# Shaping a minibinder against a transposase domain

Target sequence: MKIVHPFDLLIGLDRSDRKADLHLIDTRNGQHRSLVIDTAPEALWEFLLQLRQQHPETKVALCLEQPAGHLISFLESYDWITLYPH

Starting binder: DEEIERLIQRVVERALAQVGLPISDLRLVAALPNSNSRRPDRFYDLLFQTASGKKLLVNVRIRRDKDGRLVAAAAIFTRSDDFHPVVRLSAD

The target is a transposase IS111A/IS1328/IS1533 N-terminal domain-containing protein from a Verrucomicrobiota bacterium. The 92-residue binder lays a β-sheet against helices carrying target W45 and F74, while its loops reach toward target R15, D38 and D79. Every structure and binding effect here is predicted, and none is measured.

All mutations are in the binder. Each mutant is built on, and compared with, the best design so far, called the baseline.

## The sheet face and its flanking loops

Is a mutant with L32I, R39I and R79L better, worse or tied? Probably worse, the prediction says. It cannot be placed reliably on the target, so its contacts are unknown. In the baseline, binder L32 rests against target W45, binder R39 grazes target D79, and binder R79 forms a salt bridge with target D38. Leucine cannot supply that charge, but any of the mutations could be responsible.

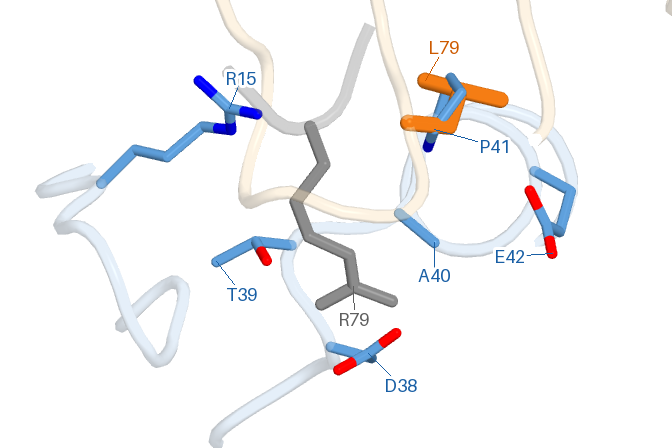
R79L, laid onto the earlier pose near target R15, D38 and T39, with the old side chain gray, the new one orange and target residues blue. Each close-up shows one of several predicted models, with close polar atoms joined by dashes; a bond that most other predictions lack is treated as absent in the text.

Does V86Y cost us anything in binding? Yes, binding is predicted to drop. Binder V86, on strand 5, only brushes target S73, and with tyrosine there no dependable pose emerges. The larger ring may lack room, though so faint a contact explains little.

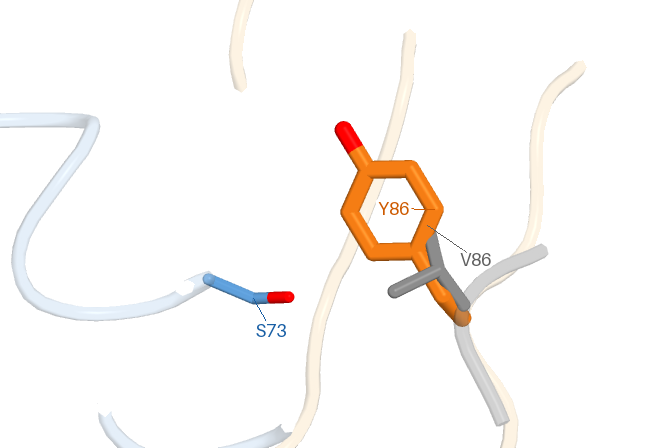
V86Y beside target S73.

What is your best estimate for L32E: stronger, weaker or unchanged binding? Much stronger, by this estimate. On strand 1, leucine lies against target W45; glutamate keeps that contact and also reaches target L49. The binder shifts, and its N34 gains a backbone hydrogen bond to target W80. A charged tip may suit this edge of the interface while the carbon stem still covers the ring, or the gain may come from the new seating. L32E joins the baseline.

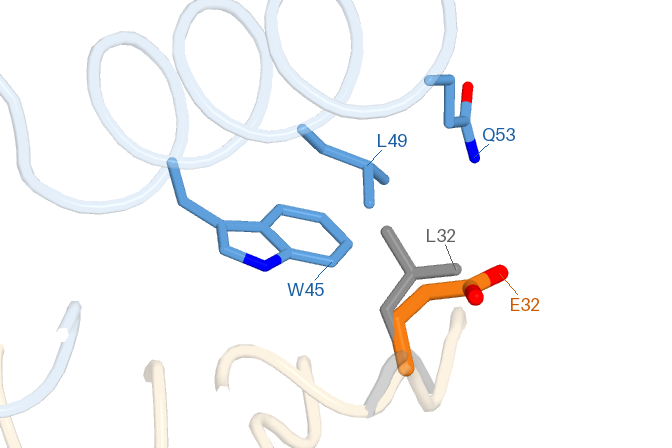
L32E with target W45, L49 and Q53.

Would a mutant with A30E, D45F and D82Q outcompete the baseline? No, it is predicted to lose badly, and it finds no convincing pose. Baseline binder A30 and D45 both touch target W45, with the aspartate hydrogen-bonding to target W45 and Y78. Binder D82 pairs with target R15. Phenylalanine cannot make those hydrogen bonds and glutamine lacks the charge, but their effects cannot be separated from that of A30E.

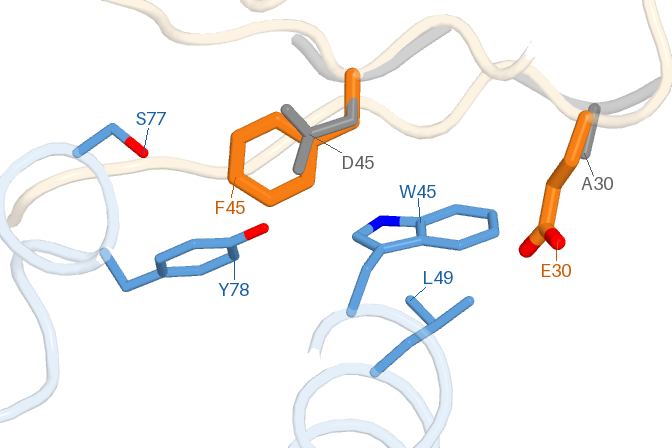
D45F and A30E, laid onto the earlier pose near target W45, S77 and Y78.

## Around target W45, F74 and S77

If the baseline acquires A30K, N34R and S35P, which way does binding move? Downward, most likely. Binder K30 adds a salt bridge to target E46, and binder R34 hydrogen-bonds to target S77. However, proline drops binder S35's backbone bond to target R52, the pose shifts, and binder D45 and N59 lose bonds to target Y78 and S77, respectively. The new contacts apparently do not repay the disturbance.

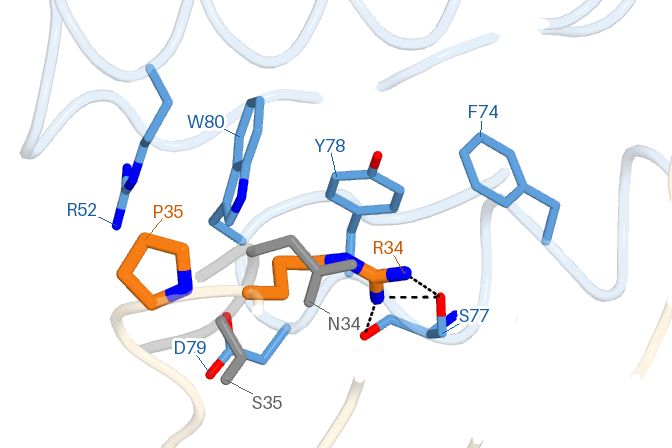
N34R and S35P near target R52, S77 and Y78.

Would you rate I8V, N34R and N59R together as positive, negative or null for affinity? Positive, as modelled. Binder R34 trades asparagine's bond to target W80 for bonds to the side chain and backbone of target S77. On strand 3, binder R59 keeps asparagine's bond to target S77 and adds packing and a backbone bond at target F74. Long hydrogen-bond donors plausibly suit the exposed carbonyls near a helix end. Binder position 8, in helix 1, makes no lasting contact either way. No mutation earns sole credit, and all three are carried forward.

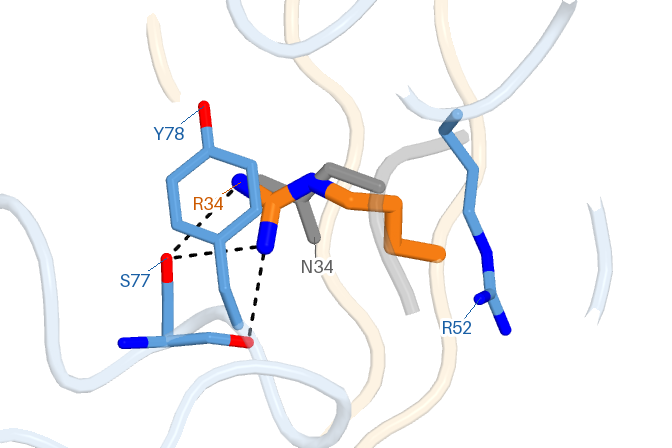
N34R with target R52, S77 and Y78.

Which tag fits L47F with R79K: better, worse or tie? Far worse, by prediction. On strand 2, binder F47 still touches target W45 but exchanges leucine's contact with target E46 for one with E42. Binder K79 preserves the salt bridge to target D38, while binder K55 loses its bridge to target E46. The ring may crowd the sheet, but these modest changes do not explain so large a loss.

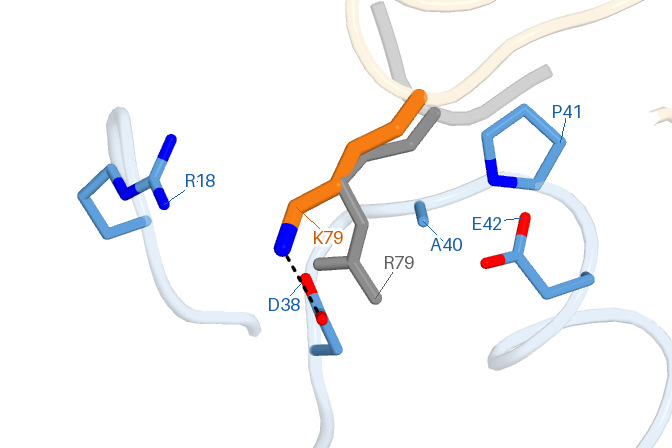
R79K near target D38, A40 and E42.

Do R34T, R39Y and F77Y cost us any binding? Yes, the prediction shows a loss. Binder T34 barely reaches target S77, giving up arginine's hydrogen bonds, and binder Y39 loses a salt bridge to target E76. On strand 4, binder Y77 meets target P41 and F74 just as phenylalanine does. The missing arginine contacts are a plausible cause, although the added hydroxyl may also matter.

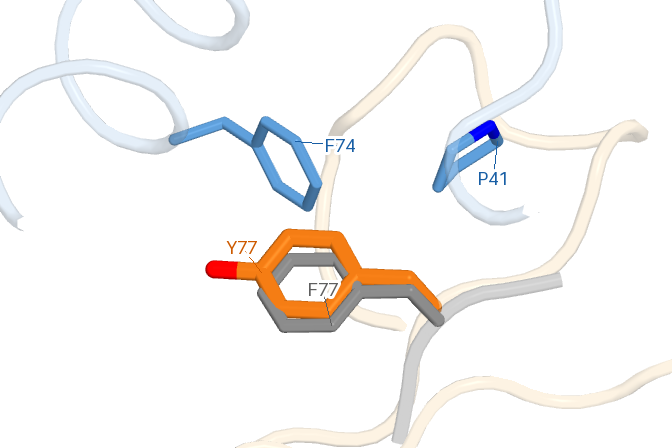
F77Y against target P41 and F74.

## The loops and the strands beside them

Would you estimate that S37H, R79L and D82E strengthen, weaken or preserve binding? They weaken it, by this estimate. Binder H37 retains serine's hydrogen bonds to target D79. In the loop after strand 4, binder L79 no longer engages target D38, and binder E82 only skims target R15 and H70. Losing the salt bridges to target D38 and R15 may account for the drop.

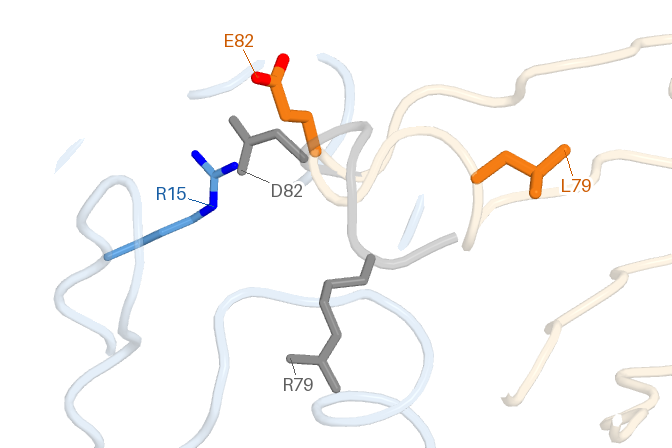
R79L and D82E with target R15.

Would the D82V mutant outcompete the baseline? Plausibly not; they look evenly matched in the prediction. Binder V82 gives up the salt bridge to target R15 and settles against target H70. That bridge therefore seems replaceable, which turns suspicion in the previous mutant toward R79L. The baseline keeps D82.

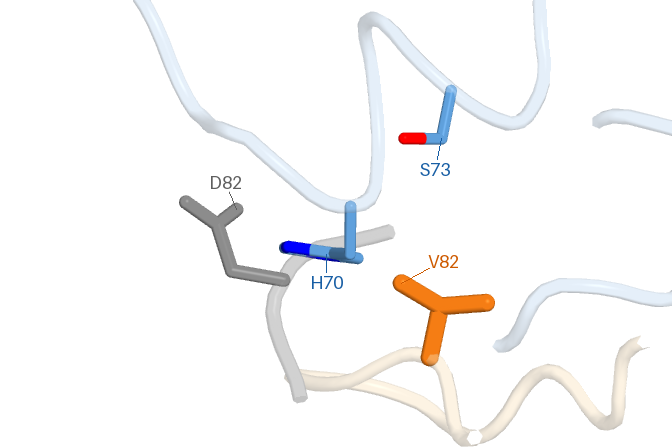
D82V near target H70 and S73.

Suppose the baseline takes on R39Q, L57V and F77I: where does binding go? Sharply downward, most likely, with no trustworthy pose. Baseline binder L57 covers target W45 and F74, binder F77 covers target P41 and F74, and binder R39 pairs with target E76. Smaller, β-branched side chains may leave this hydrophobic patch underfilled, though the lost charge could contribute.

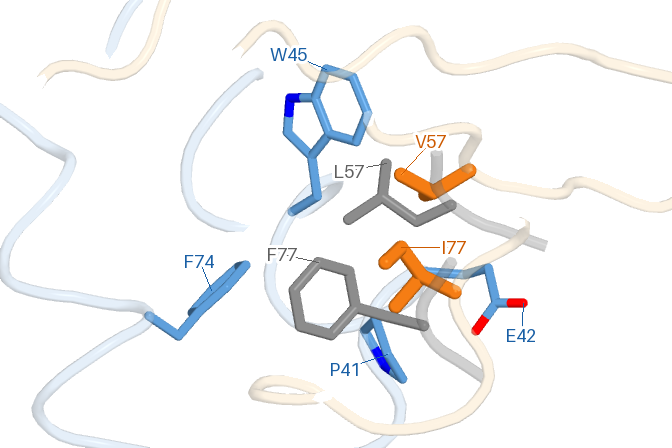
L57V and F77I near target P41, W45 and F74.

Is D45Y positive, negative or null for affinity? Strongly negative, the prediction says. Binder D45, on strand 2, both touches and hydrogen-bonds to target W45, whereas the tyrosine mutant cannot be docked with any certainty. This lone mutation echoes the earlier mutant containing D45F. The spot seems to need a compact hydrogen-bond acceptor, with little room for another ring.

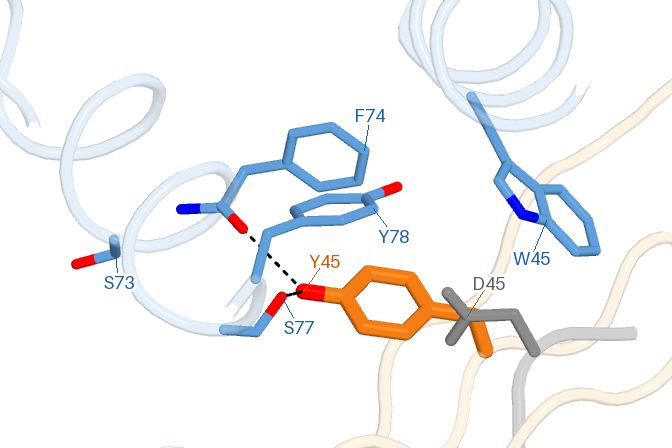
D45Y among target W45, F74, S77 and Y78.

Do R38K, R39E and F43Q come out better, worse or tied? Worse, as computed. Binder K38 loses arginine's contacts with target D79 and I81, and binder E39 loses the bridge to target E76, whose charge it now shares. On strand 2, binder Q43 only grazes target S77, where phenylalanine sat snugly. Binder S37 also lets go of target D79, suggesting that the whole loop loosens.

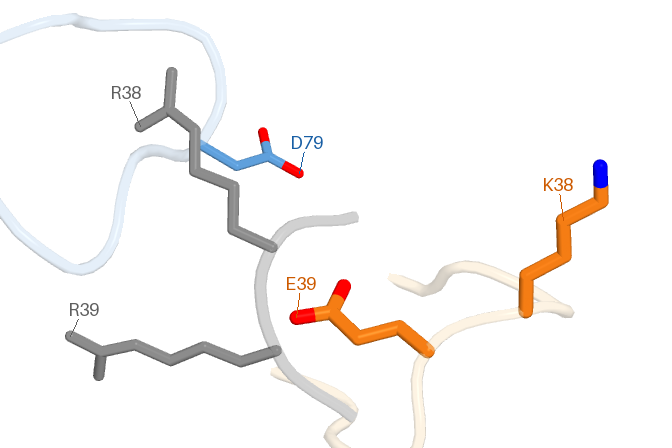
R38K and R39E near target D79.

## The loop facing target H70

Is there a binding cost to D81S with H84E? No, the mutant gains predicted binding. Binder position 81 has no persistent contact before or after. Binder E84 stays against target H70 without histidine's hydrogen bond, and neighbouring binder F83 adds contact with target T39. The loop may seat its phenylalanine better, but the contacts do not settle the cause. Binder R39's bridge to target E76 disappears, so it seems dispensable. Both mutations enter the baseline.

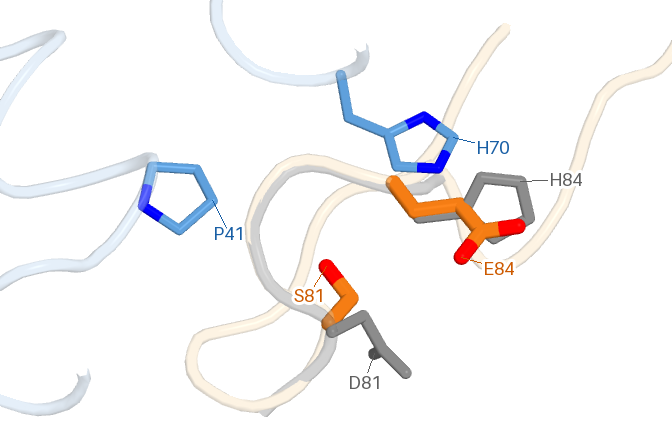
H84E and D81S near target P41 and H70.

What is your best guess at the effect of D45R with F83L? Weaker binding, by this estimate. Binder R45 loses aspartate's hydrogen bond to target W45 and bonds to target S77, while binder R34 loses its own hold there. The arginines may be competing. Binder L83 still touches target P41, L44, H70, L71 and F74, but misses T39 and A40, so it may fill this pocket less fully than phenylalanine.

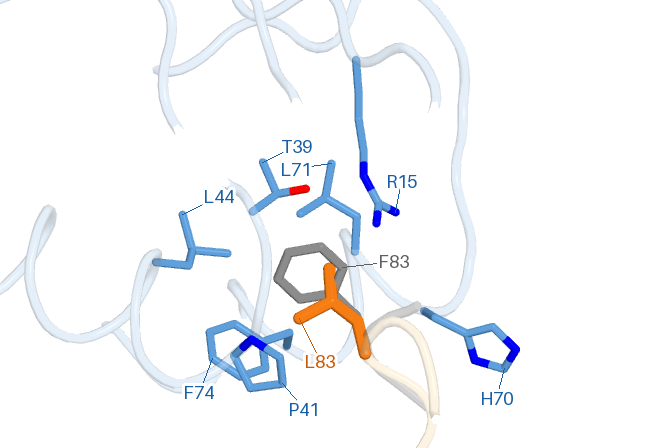
F83L among target T39, P41, L44, H70, L71 and F74.

## Strand 1 and the loop that follows

Could a mutant with A30K and R38K outcompete the baseline? Plausibly not; the prediction has them level. Binder K30 keeps alanine's contact with target W45 and bridges to target E46, but binder K55 loses its bridge to that same glutamate. One lysine seems simply to replace the other. Binder position 38 only brushes target D79 with either side chain.

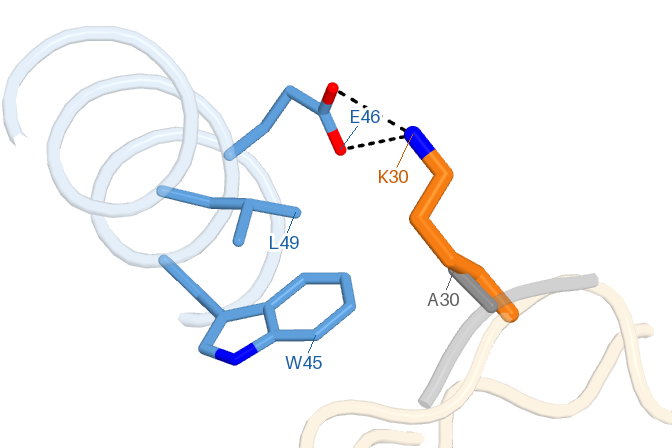
A30K with target W45, E46 and L49.

If A31S and R38K are introduced together, which way does binding move? Probably nowhere; it is predicted to stay flat. Binder S31 comes just within reach of target W45, where alanine had no regular contact, and binder K38 remains marginal at target D79. Such light touches appear to add little. R38K now looks an unlikely sole cause of the earlier loss with R39E and F43Q.

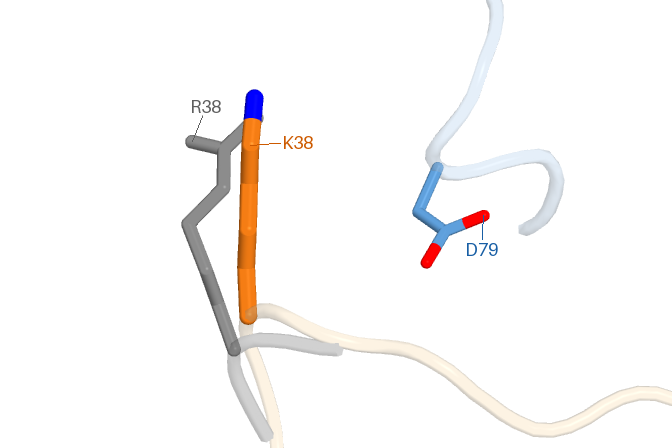
R38K beside target D79.

How would you rate S35P with S37R for affinity: positive, negative or null? Null, most likely. Binder P35 skims target D79 as serine does. Binder R37 loses serine's hydrogen bonds to target D79 and forms no salt bridge, despite the opposite charges. Binder L57 gains contact with target P41. Those hydrogen bonds seem expendable here, and proline is tolerated now that binder position 35 no longer bonds to target R52.

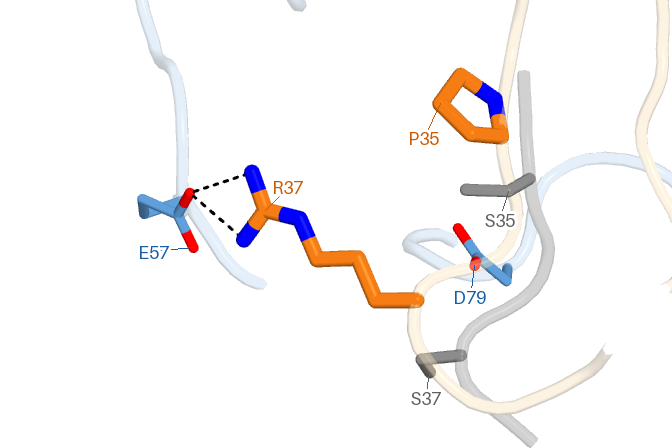
S37R and S35P near target E57 and D79.

## What this target wants from a binder

The best design carries I8V, L32E, N34R, N59R, D81S and H84E. It has a confidently modelled interface and is predicted to bind far better than the start.

Final binder: DEEIERLVQRVVERALAQVGLPISDLRLVAAEPRSNSRRPDRFYDLLFQTASGKKLLVRVRIRRDKDGRLVAAAAIFTRSSDFEPVVRLSAD

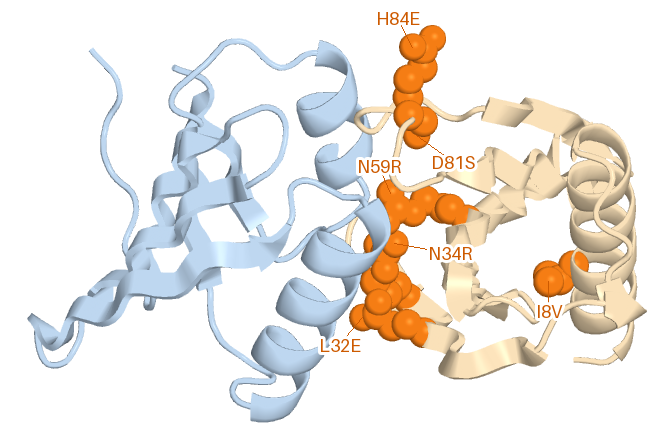
The final complex, with the target pale blue, the binder pale orange and side chains that differ from the start as orange spheres.

The predictions favor a hydrophobic centre: binder L47 and L57 against target W45, binder L57 and F77 against target F74, and binder F83 in the pocket lined by target P41, L44, H70, L71 and F74. Mutants that resize these side chains all fare worse, though each carries other mutations too.

Around that centre, they favor well-placed polar groups. The clearest evidence is for binder E32 and D45, which both hydrogen-bond to target W45 in the final design. Binder R34 and R59 grip the region around target S77, binder R79 pairs with target D38, and binder S81 with E84 suits the loop facing target H70. Support for these comes only from combined mutations.

The predictions argue against an aromatic ring at binder position 45, tyrosine at 86 and, less certainly, replacing R79. Binder positions 30, 31, 35, 37, 38 and 82 tolerate some substitutions without a predicted gain, so an added salt bridge or glancing contact is not enough reason to keep a mutation.